# A nanobody against a DUF985 domain-containing protein

We began with a nanobody that, as modelled, rested its CDR3 loop on a partly aromatic patch of the target, with CDR2 and the framework alongside. That target was a DUF985 domain-containing protein from Opitutae. Every structure here, and every gain, loss or tie in binding, came from computation rather than measurement.

Target sequence: MLWEQEVESSNLSVPTIFSSVTAEEVRDKLGLEPHPEGGWFRRTYQSEECLHLERGTRFAGTSIYYLLSGEENSVLHCLKSDEIFYYHLGCGLTLHLFDEVGYAKKSLGPDLFNGEEQQIIIEAGTTFAAEPSSRSSWCLISCSVCPGFEFEDFDWGDTHNLIMRFPEHEGLLDRLSKEPHHENS

Starting nanobody: QVQLVESGGGLVQAGGSLRLSCAASGATSVLKAMTWFRQAPGKEREFVAAVTLSSGSTTYLPSVKGRFTISRDNAKNTVYLQMSSLKPEDTAVYYCGGSESSGYFGARGYDYWGQGTQVTVSS

Backbone model:
Amino acid sequence: MLWEQEVESSNLSVPTIFSSVTAEEVRDKLGLEPHPEGGWFRRTYQSEECLHLERGTRFAGTSIYYLLSGEENSVLHCLKSDEIFYYHLGCGLTLHLFDEVGYAKKSLGPDLFNGEEQQIIIEAGTTFAAEPSSRSSWCLISCSVCPGFEFEDFDWGDTHNLIMRFPEHEGLLDRLSKEPHHENS
Amino acid sequence: QVQLVESGGGLVQAGGSLRLSCAASGATSVLKAMTWFRQAPGKEREFVAAVTLSSGSTTYLPSVKGRFTISRDNAKNTVYLQMSSLKPEDTAVYYCGGSESSGYFGARGYDYWGQGTQVTVSS
């Protein structure tokens, strides 16, 4: 008993601590609120420094906690700034990226030696969506936007245009464009 | 201090229309963005629409895009939400919010709130 506790203490695995924690408990603990693109978030950082860009003044950076669970998606959208995803807890997150070159799928998660990354950069102008890697679990991440997020930098994905450009991905694009709740889009 | 007062809520049949108003008073020159959020019973307050006051740029929750229109009258310091094709799931208390910074999708990004106006859409 005591020996096993000391061994577990010195070699703690983050997933073991949270195996019974629900997405609702994570949401409540962190004070997250609904995000219109899907899931739950809270802005945790907004720089005091500003950049004066051609498109207007922006904070140097902004960051959020972001939580997706079950059937929730981050639906198709695009930013005029780079966005960096940082894995924290839970299952992994699957990112679906669409640009002028093609479709790419990336896995954000803890398993560095099995095809997962703990940090993924999405370059400005990329249309993308995300979903939990397991529909029975949840994924907690942070997202940083540099230069910082403004409404004018955000566009919803044009699903019809994307289907025309990527007809082999029509089923995926239809799924990634739908809201996470009962309402029909 | 800025004060926000919503009006225009009420009971309407599904498919109907309502126009909400949010009148701002006080030190309104500090405002850079105004928003509408809504809260249904037992749910968290959620983003509906926002307008950046300097540019007029607008952003909408996807489920209301094409049905709702946010607009502003700077001379009256008033923001409107024209709602059409209303559905029972649009039933909520609608809150007007204002920010001294550029707004974003979270309620915590807004410094001022009105008391809310009830919208009820019957099936």
């Amino acid at each position: 008993m005591l020996w096993e506790q000391e061994v577990e203490s010195s070699n703690l695995s983050v997933p073991t601590i949270f195996s019974s924690v629900t997405a609702e408990e994570v949401r409540d603990k962190l004070g997250l609120e609904p995000h219109p693109e899907g899931g739950w978030f809270r802005r945790t950082y907004q720089s005091e420094e500003c950049l004066h860009l051609e498109r207007g003044t922006r904070f140097a950076g902004t960051s959020i906690y972001y939580l997706l669970s079950g059937e929730e998606n981050s639906v198709l959208h695009c930013l005029k700034s780079d966005e960096i995803f940082y894995y924290h807890l839970g299952c992994g997150l699957t990112l679906h990226l669409f640009d002028e070159v093609g479709y790419a799928k990336k896995s954000l998660g803890p398993d560095l030696f099995n095809g997962e990354e703990q940090q993924i950069i999405i370059e400005a102008g990329t249309t993308f969506a995300a979903e939990p890697s397991s529909r029975s679990s949840w994924c907690l991440i942070s997202c940083s936007v540099c230069p910082g997020f403004e409404f004018e930098d955000f566009d919803w994905g044009d699903t019809h245009n994307l289907i025309m450009r990527f007809p082999e991905h029509e089923g995926l694009l239809d799924r990634l464009s739908k809201e996470p709740h009962h309402e029909n889009s | 201090q800025v004060q926000l007062v919503e009006s225009g809520g009420g009971l309407v049949q599904a498919g109907g229309s309502l126009r909400l108003s949010c009148a701002a008073s006080g030190a309104t020159s500090v405002l850079k963005a105004m928003t509408w959020f809504r809260q249904a019973p037992g749910k968290e307050r959620e983003f509906v629409a926002a307008v950046t006051l300097s540019s007029g740029s607008t952003t909408y929750l996807p489920s209301v895009k094409g049905r709702f229109t946010i607009s502003r009258d700077n001379a009256k310091n008033t923001v409107y939400l024209q709602m059409s094709s209303l559905k029972p799931e649009d039933t909520a208390v609608y809150y007007c919010g204002g920010s001294e910074s550029s707004g974003y999708f979270g309620a915590r990004g807004y410094d001022y709130w009105g008391q809310g106006t009830q919208v009820t859409v019957s099936s």

Numbering runs sequentially along each chain, not by an antibody scheme. In CDR3, Phe105 lay among the target's His35, Pro36, Phe41, Phe149, Phe151 and Phe154, while Tyr104 leaned on the target's Phe41, Arg43 and Phe149. Ser55 in CDR2 hydrogen-bonded to the target's Glu152, and framework residues reached the target's Pro36, Trp40, Trp156 and Glu179.

At each step, a script changed the best nanobody so far, the parent sequence, and the variant was compared with that parent.

## p.Ser55Leu, p.Ser57Tyr, p.Ser102Asp and p.Tyr104Thr

As far as predicted binding went, this set was strongly detrimental. Leu55 gave up the hydrogen bond to the target's Glu152, though Tyr57 still touched that residue. Asp102 replaced a hydrogen bond to the target's Glu150 with a like charge, and little Thr104 lost the tyrosine's packing. The whole nanobody shifted, and no single change could be blamed.

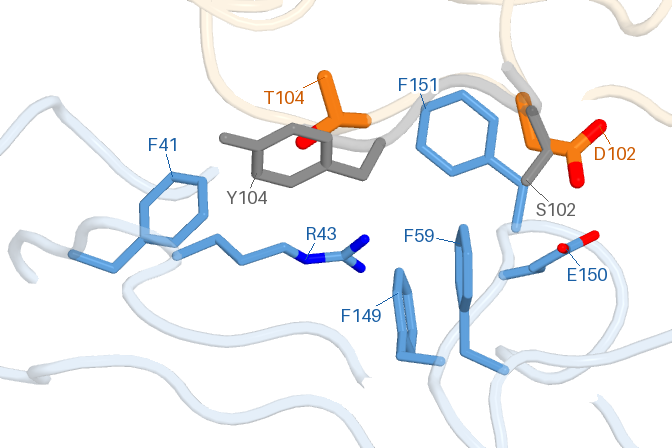
Changes p.Tyr104Thr and p.Ser102Asp near the target's Phe41, Arg43, Phe149 and Glu150, with old side chains gray, new ones orange and target residues blue. Each close-up shows one of several predicted models, with close polar atoms joined by dashes; a bond that most other predictions lack is treated as absent in the text.

## p.Ser57Tyr, p.Tyr104His, p.Phe105Val and p.Gly106Trp

When these changes were modelled, the complex was severely destabilized. No reliable pose emerged, so there were no new contacts to read. Shrinking two CDR3 aromatics while enlarging the neighbouring glycine plausibly spoiled the loop's fit.

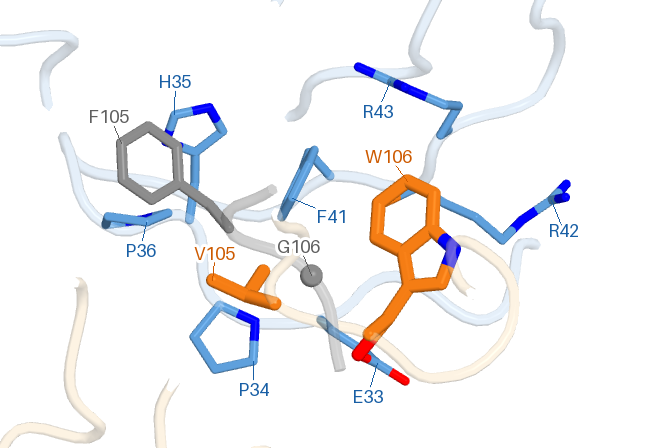
Changes p.Phe105Val and p.Gly106Trp, shown with the target's Glu33, His35, Pro36 and Phe41.

## p.Phe105Pro

Next came p.Phe105Pro alone, and predicted binding worsened sharply. Proline kept part of the aromatic patch but no longer reached the target's His35 or Phe154. New backbone hydrogen bonds elsewhere in CDR3 did not compensate. The position seemed to need a larger ring, although proline's rigid backbone may also have hurt.

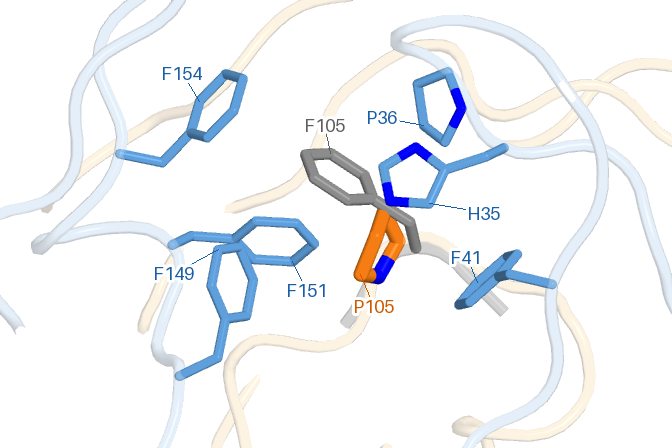
Change p.Phe105Pro among the target's His35, Pro36, Phe41, Phe149, Phe151 and Phe154.

## p.Phe105Trp

With p.Phe105Trp on the binder, computed affinity roughly matched the parent's. The indole touched the same target residues as the phenyl ring, so the patch apparently accepted either aromatic. The starting design remained the parent.

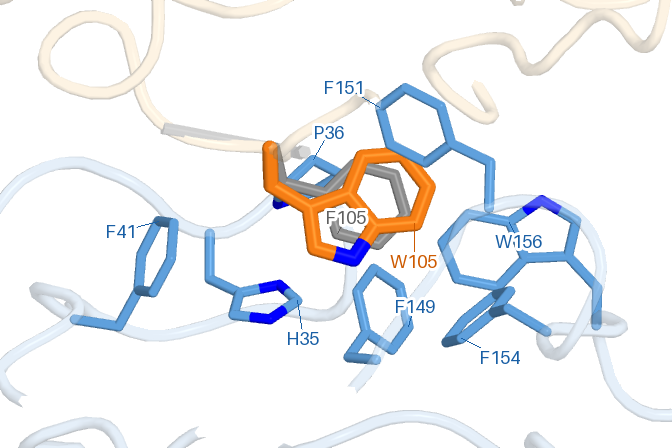
Change p.Phe105Trp surrounded by the target's His35, Pro36, Phe41, Phe149, Phe151 and Phe154.

## p.Ser55Lys

We could think of p.Ser55Lys as an upgrade to predicted binding. Where serine had offered a hydrogen bond, lysine lay against the target's Glu152 and formed a salt bridge with it. Pairing opposite charges probably explained the gain, and this variant became the parent sequence.

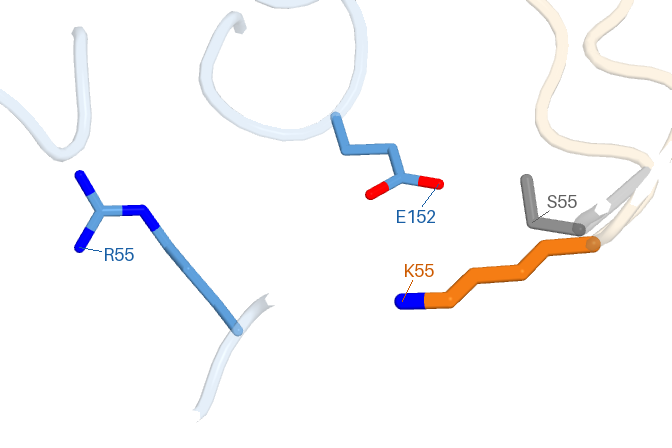
Change p.Ser55Lys beside the target's Glu152 and Arg55.

## p.Tyr104Glu and p.Phe105Trp

This variant's predicted affinity rose above the parent's. Glu104 traded the tyrosine's aromatic contacts for a salt bridge with the target's Arg43, while Trp105 covered the patch, Phe41 included. The binder's Gly103 and Arg108 also gained backbone hydrogen bonds to the target's Arg43 and Glu33, respectively. Tryptophan alone had been neutral, which pointed toward the glutamate, but that was never tested separately. Both changes were carried forward.

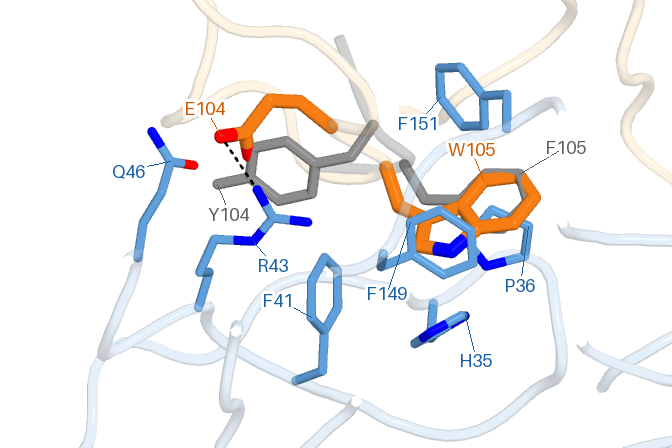
Changes p.Tyr104Glu and p.Phe105Trp against the target's Arg43, Phe41, Phe149 and Phe151.

## p.Ser101Ile

For modelled binding to the target, p.Ser101Ile was neutral. This CDR3 serine had only grazed the target's Gln46. Isoleucine reached the target's Phe59, but the binder's Glu104 lost its packing on Arg43, perhaps cancelling the benefit. The parent stayed.

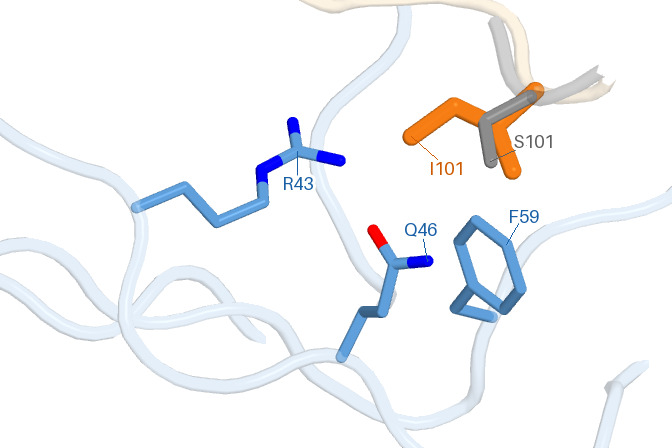
Change p.Ser101Ile near the target's Arg43, Gln46 and Phe59.

## p.Trp105Leu and p.Gly106Lys

Modelling this pair left the complex much less stable. The nanobody found no dependable placement. Leucine removed the large ring from the aromatic patch, and lysine added bulk where glycine had just skimmed the target's Glu33 and Phe41. Either could have been responsible.

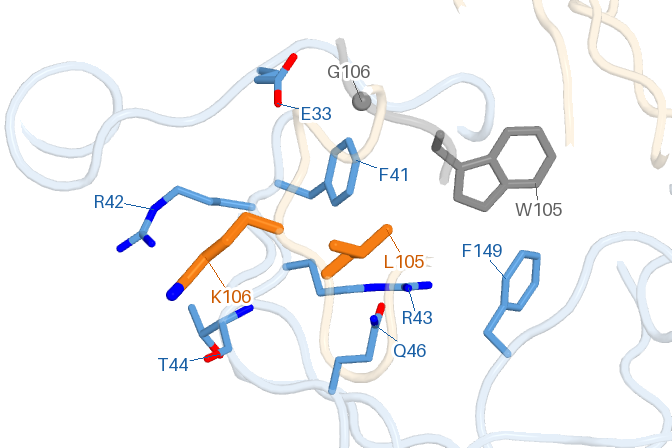
Changes p.Trp105Leu and p.Gly106Lys, laid onto the parent's pose, near the target's Glu33, Phe41, Arg42 and Phe149.

## p.Ala107Lys

Then came p.Ala107Lys, and predicted binding held. Both residues hydrogen-bonded to the target's Glu33 through their backbone, and the lysine formed no salt bridge. The side chain seemed to matter little here, and alanine was retained.

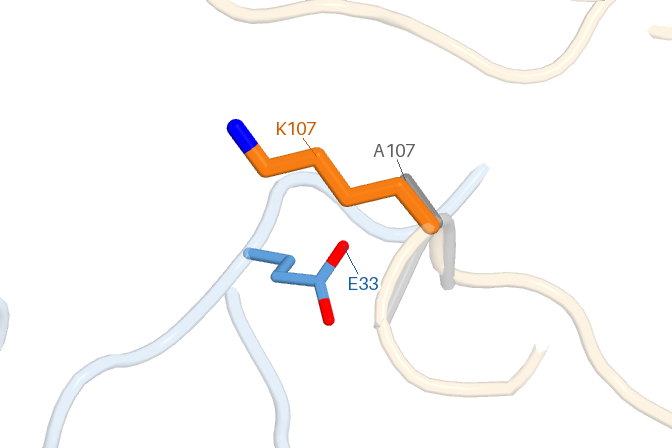
Change p.Ala107Lys next to the target's Glu33.

## p.Arg108Lys

With p.Arg108Lys, expected affinity was about equal to the parent's. Lysine still engaged the target's Gly31 and Glu33. It avoided the like charge of the target's Arg42 but also stopped packing against it, possibly an even trade. Arginine stayed.

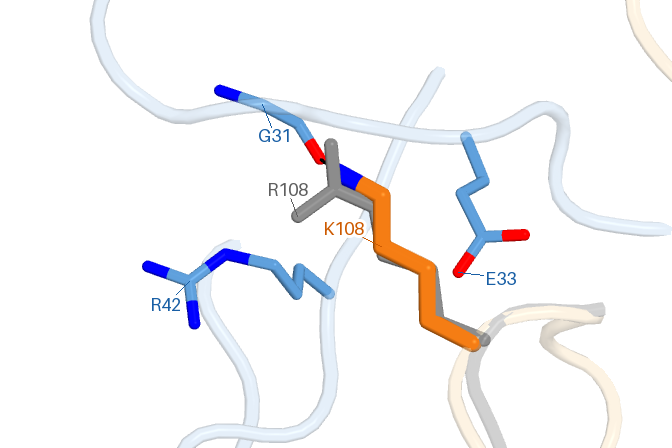
Change p.Arg108Lys with the target's Gly31, Glu33 and Arg42.

## p.Ser57Lys and p.Gly103His

This pair amounted to a neutral change in predicted binding. Lys57 in CDR2 gained a salt bridge to the target's Asp155 and hydrogen bonds to the backbone of Glu152 and Phe154. His103 met the target's Phe151 but lost glycine's backbone bond to Arg43, and the binder's Ser102 let go of the target's Glu150. Gains and losses may have balanced, and neither change was kept.

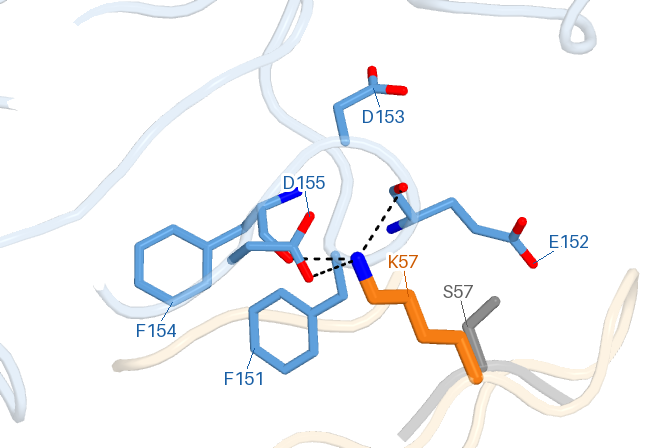
Change p.Ser57Lys beside the target's Glu152, Phe154 and Asp155.

## p.Thr52Val, p.Leu53Thr, p.Lys55Ser and p.Ser101Asp

The computed affinity of this variant climbed above the parent's. Asp101 added another salt bridge to the target's Arg43, despite sitting near the like-charged Glu150. In CDR2, Val52 kept threonine's packing on the target's Phe151 and Glu152 without its hydrogen bond, and position 53 made no lasting contact either way.

Restoring Ser55 restored its hydrogen bond to the target's Glu152. The lysine had no longer shown its salt bridge in the parent, so perhaps little was sacrificed. All four changes went forward, with the credit unassigned.

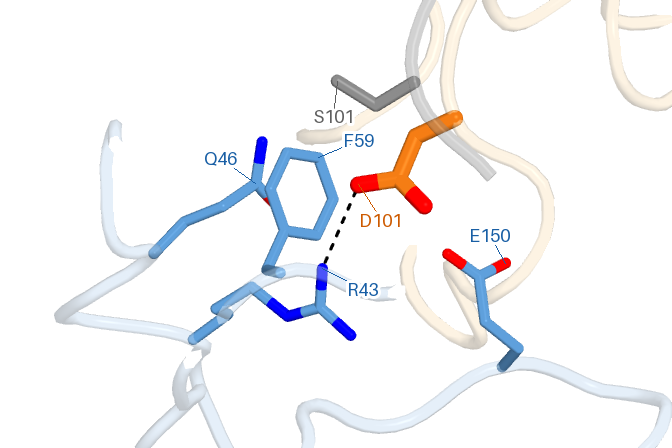
Change p.Ser101Asp among the target's Arg43, Gln46, Phe59 and Glu150.

## p.Ser55Gly, p.Gly103Pro, p.Glu104Phe and p.Trp105Phe

In terms of predicted binding, this combination was very harmful. Gly55 lost hold of the target's Glu152. Pro103 and Phe104 made nonpolar contacts, but gave up a backbone hydrogen bond and a salt bridge to the target's Arg43. Phe105 kept all of tryptophan's partners, so the lost polar contacts, or proline's effect on the loop, were likelier causes.

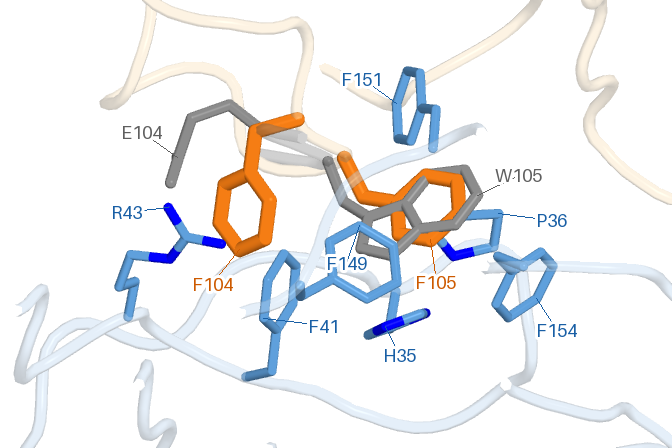
Changes p.Glu104Phe and p.Trp105Phe against the target's Phe41, Arg43, Phe149 and Phe151.

## p.Val52Thr, p.Glu100Asp, p.Asp101Glu and p.Trp105Phe

When this set was modelled, the complex was essentially unaffected. Thr52 regained its hydrogen bond to the target's Glu152, and position 100 remained without a stable partner. Glu101 exchanged the salt bridge with the target's Arg43 for a hydrogen bond to Gln46, suggesting that this bridge was replaceable. Phe105 again covered the same patch. The parent was unchanged.

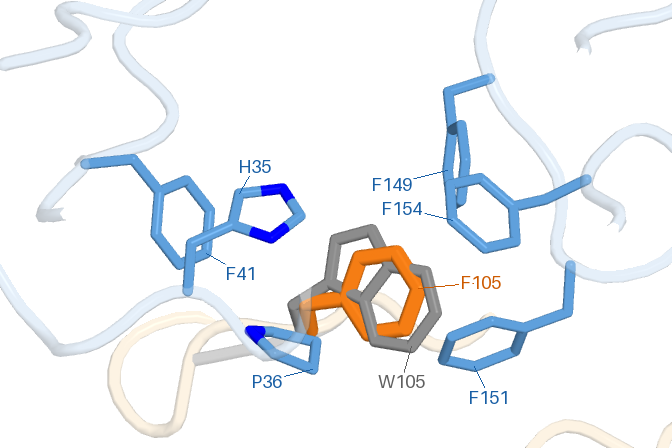
Change p.Trp105Phe amid the target's His35, Pro36, Phe41, Phe149, Phe151 and Phe154.

## p.Gly106His

Here the change was p.Gly106His, and predicted binding deteriorated greatly. Glycine had hardly touched the target, yet replacing it alone left no trustworthy pose. Tryptophan and lysine here had accompanied the same result. The loop probably needed glycine's small size or its backbone freedom.

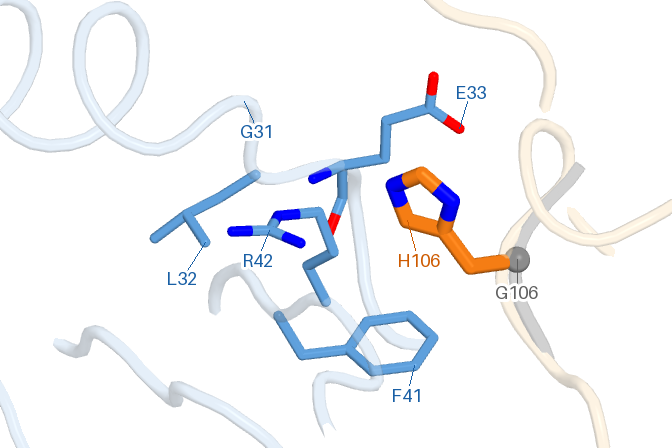
Change p.Gly106His near the target's Gly31, Glu33, Phe41 and Arg42.

## What this target wanted

The best design overall carried p.Thr52Val, p.Leu53Thr, p.Ser101Asp, p.Tyr104Glu and p.Phe105Trp. It was predicted to bind far better than the start, with a confidently modelled interface.

Final nanobody: QVQLVESGGGLVQAGGSLRLSCAASGATSVLKAMTWFRQAPGKEREFVAAVVTSSGSTTYLPSVKGRFTISRDNAKNTVYLQMSSLKPEDTAVYYCGGSEDSGEWGARGYDYWGQGTQVTVSS

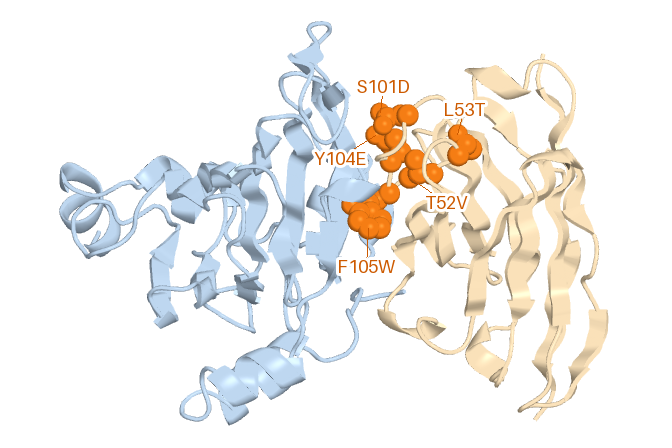
The whole final complex, with the target pale blue, the binder pale orange and side chains that differ from the start as orange spheres.

The predictions favored a large aromatic at binder position 105, phenylalanine or tryptophan, on the patch around the target's Phe41, Phe149 and Phe151, followed by glycine at 106. They favored acidic side chains facing the target's Arg43, at binder position 104 and less certainly at 101, although these gains came only in combinations. At binder position 55, they favored a polar partner for the target's Glu152, either serine or lysine.

The binder's Ser102 supplied a hydrogen bond to the target's Glu150, and the framework contacts, never varied, supported the interface. Binder positions 101, 107 and 108 tolerated the single changes tried. The things to avoid, by these predictions, were a small or nonaromatic residue at 105, bulk at 106, and combinations that stripped the polar partners from the target's Arg43 and Glu152.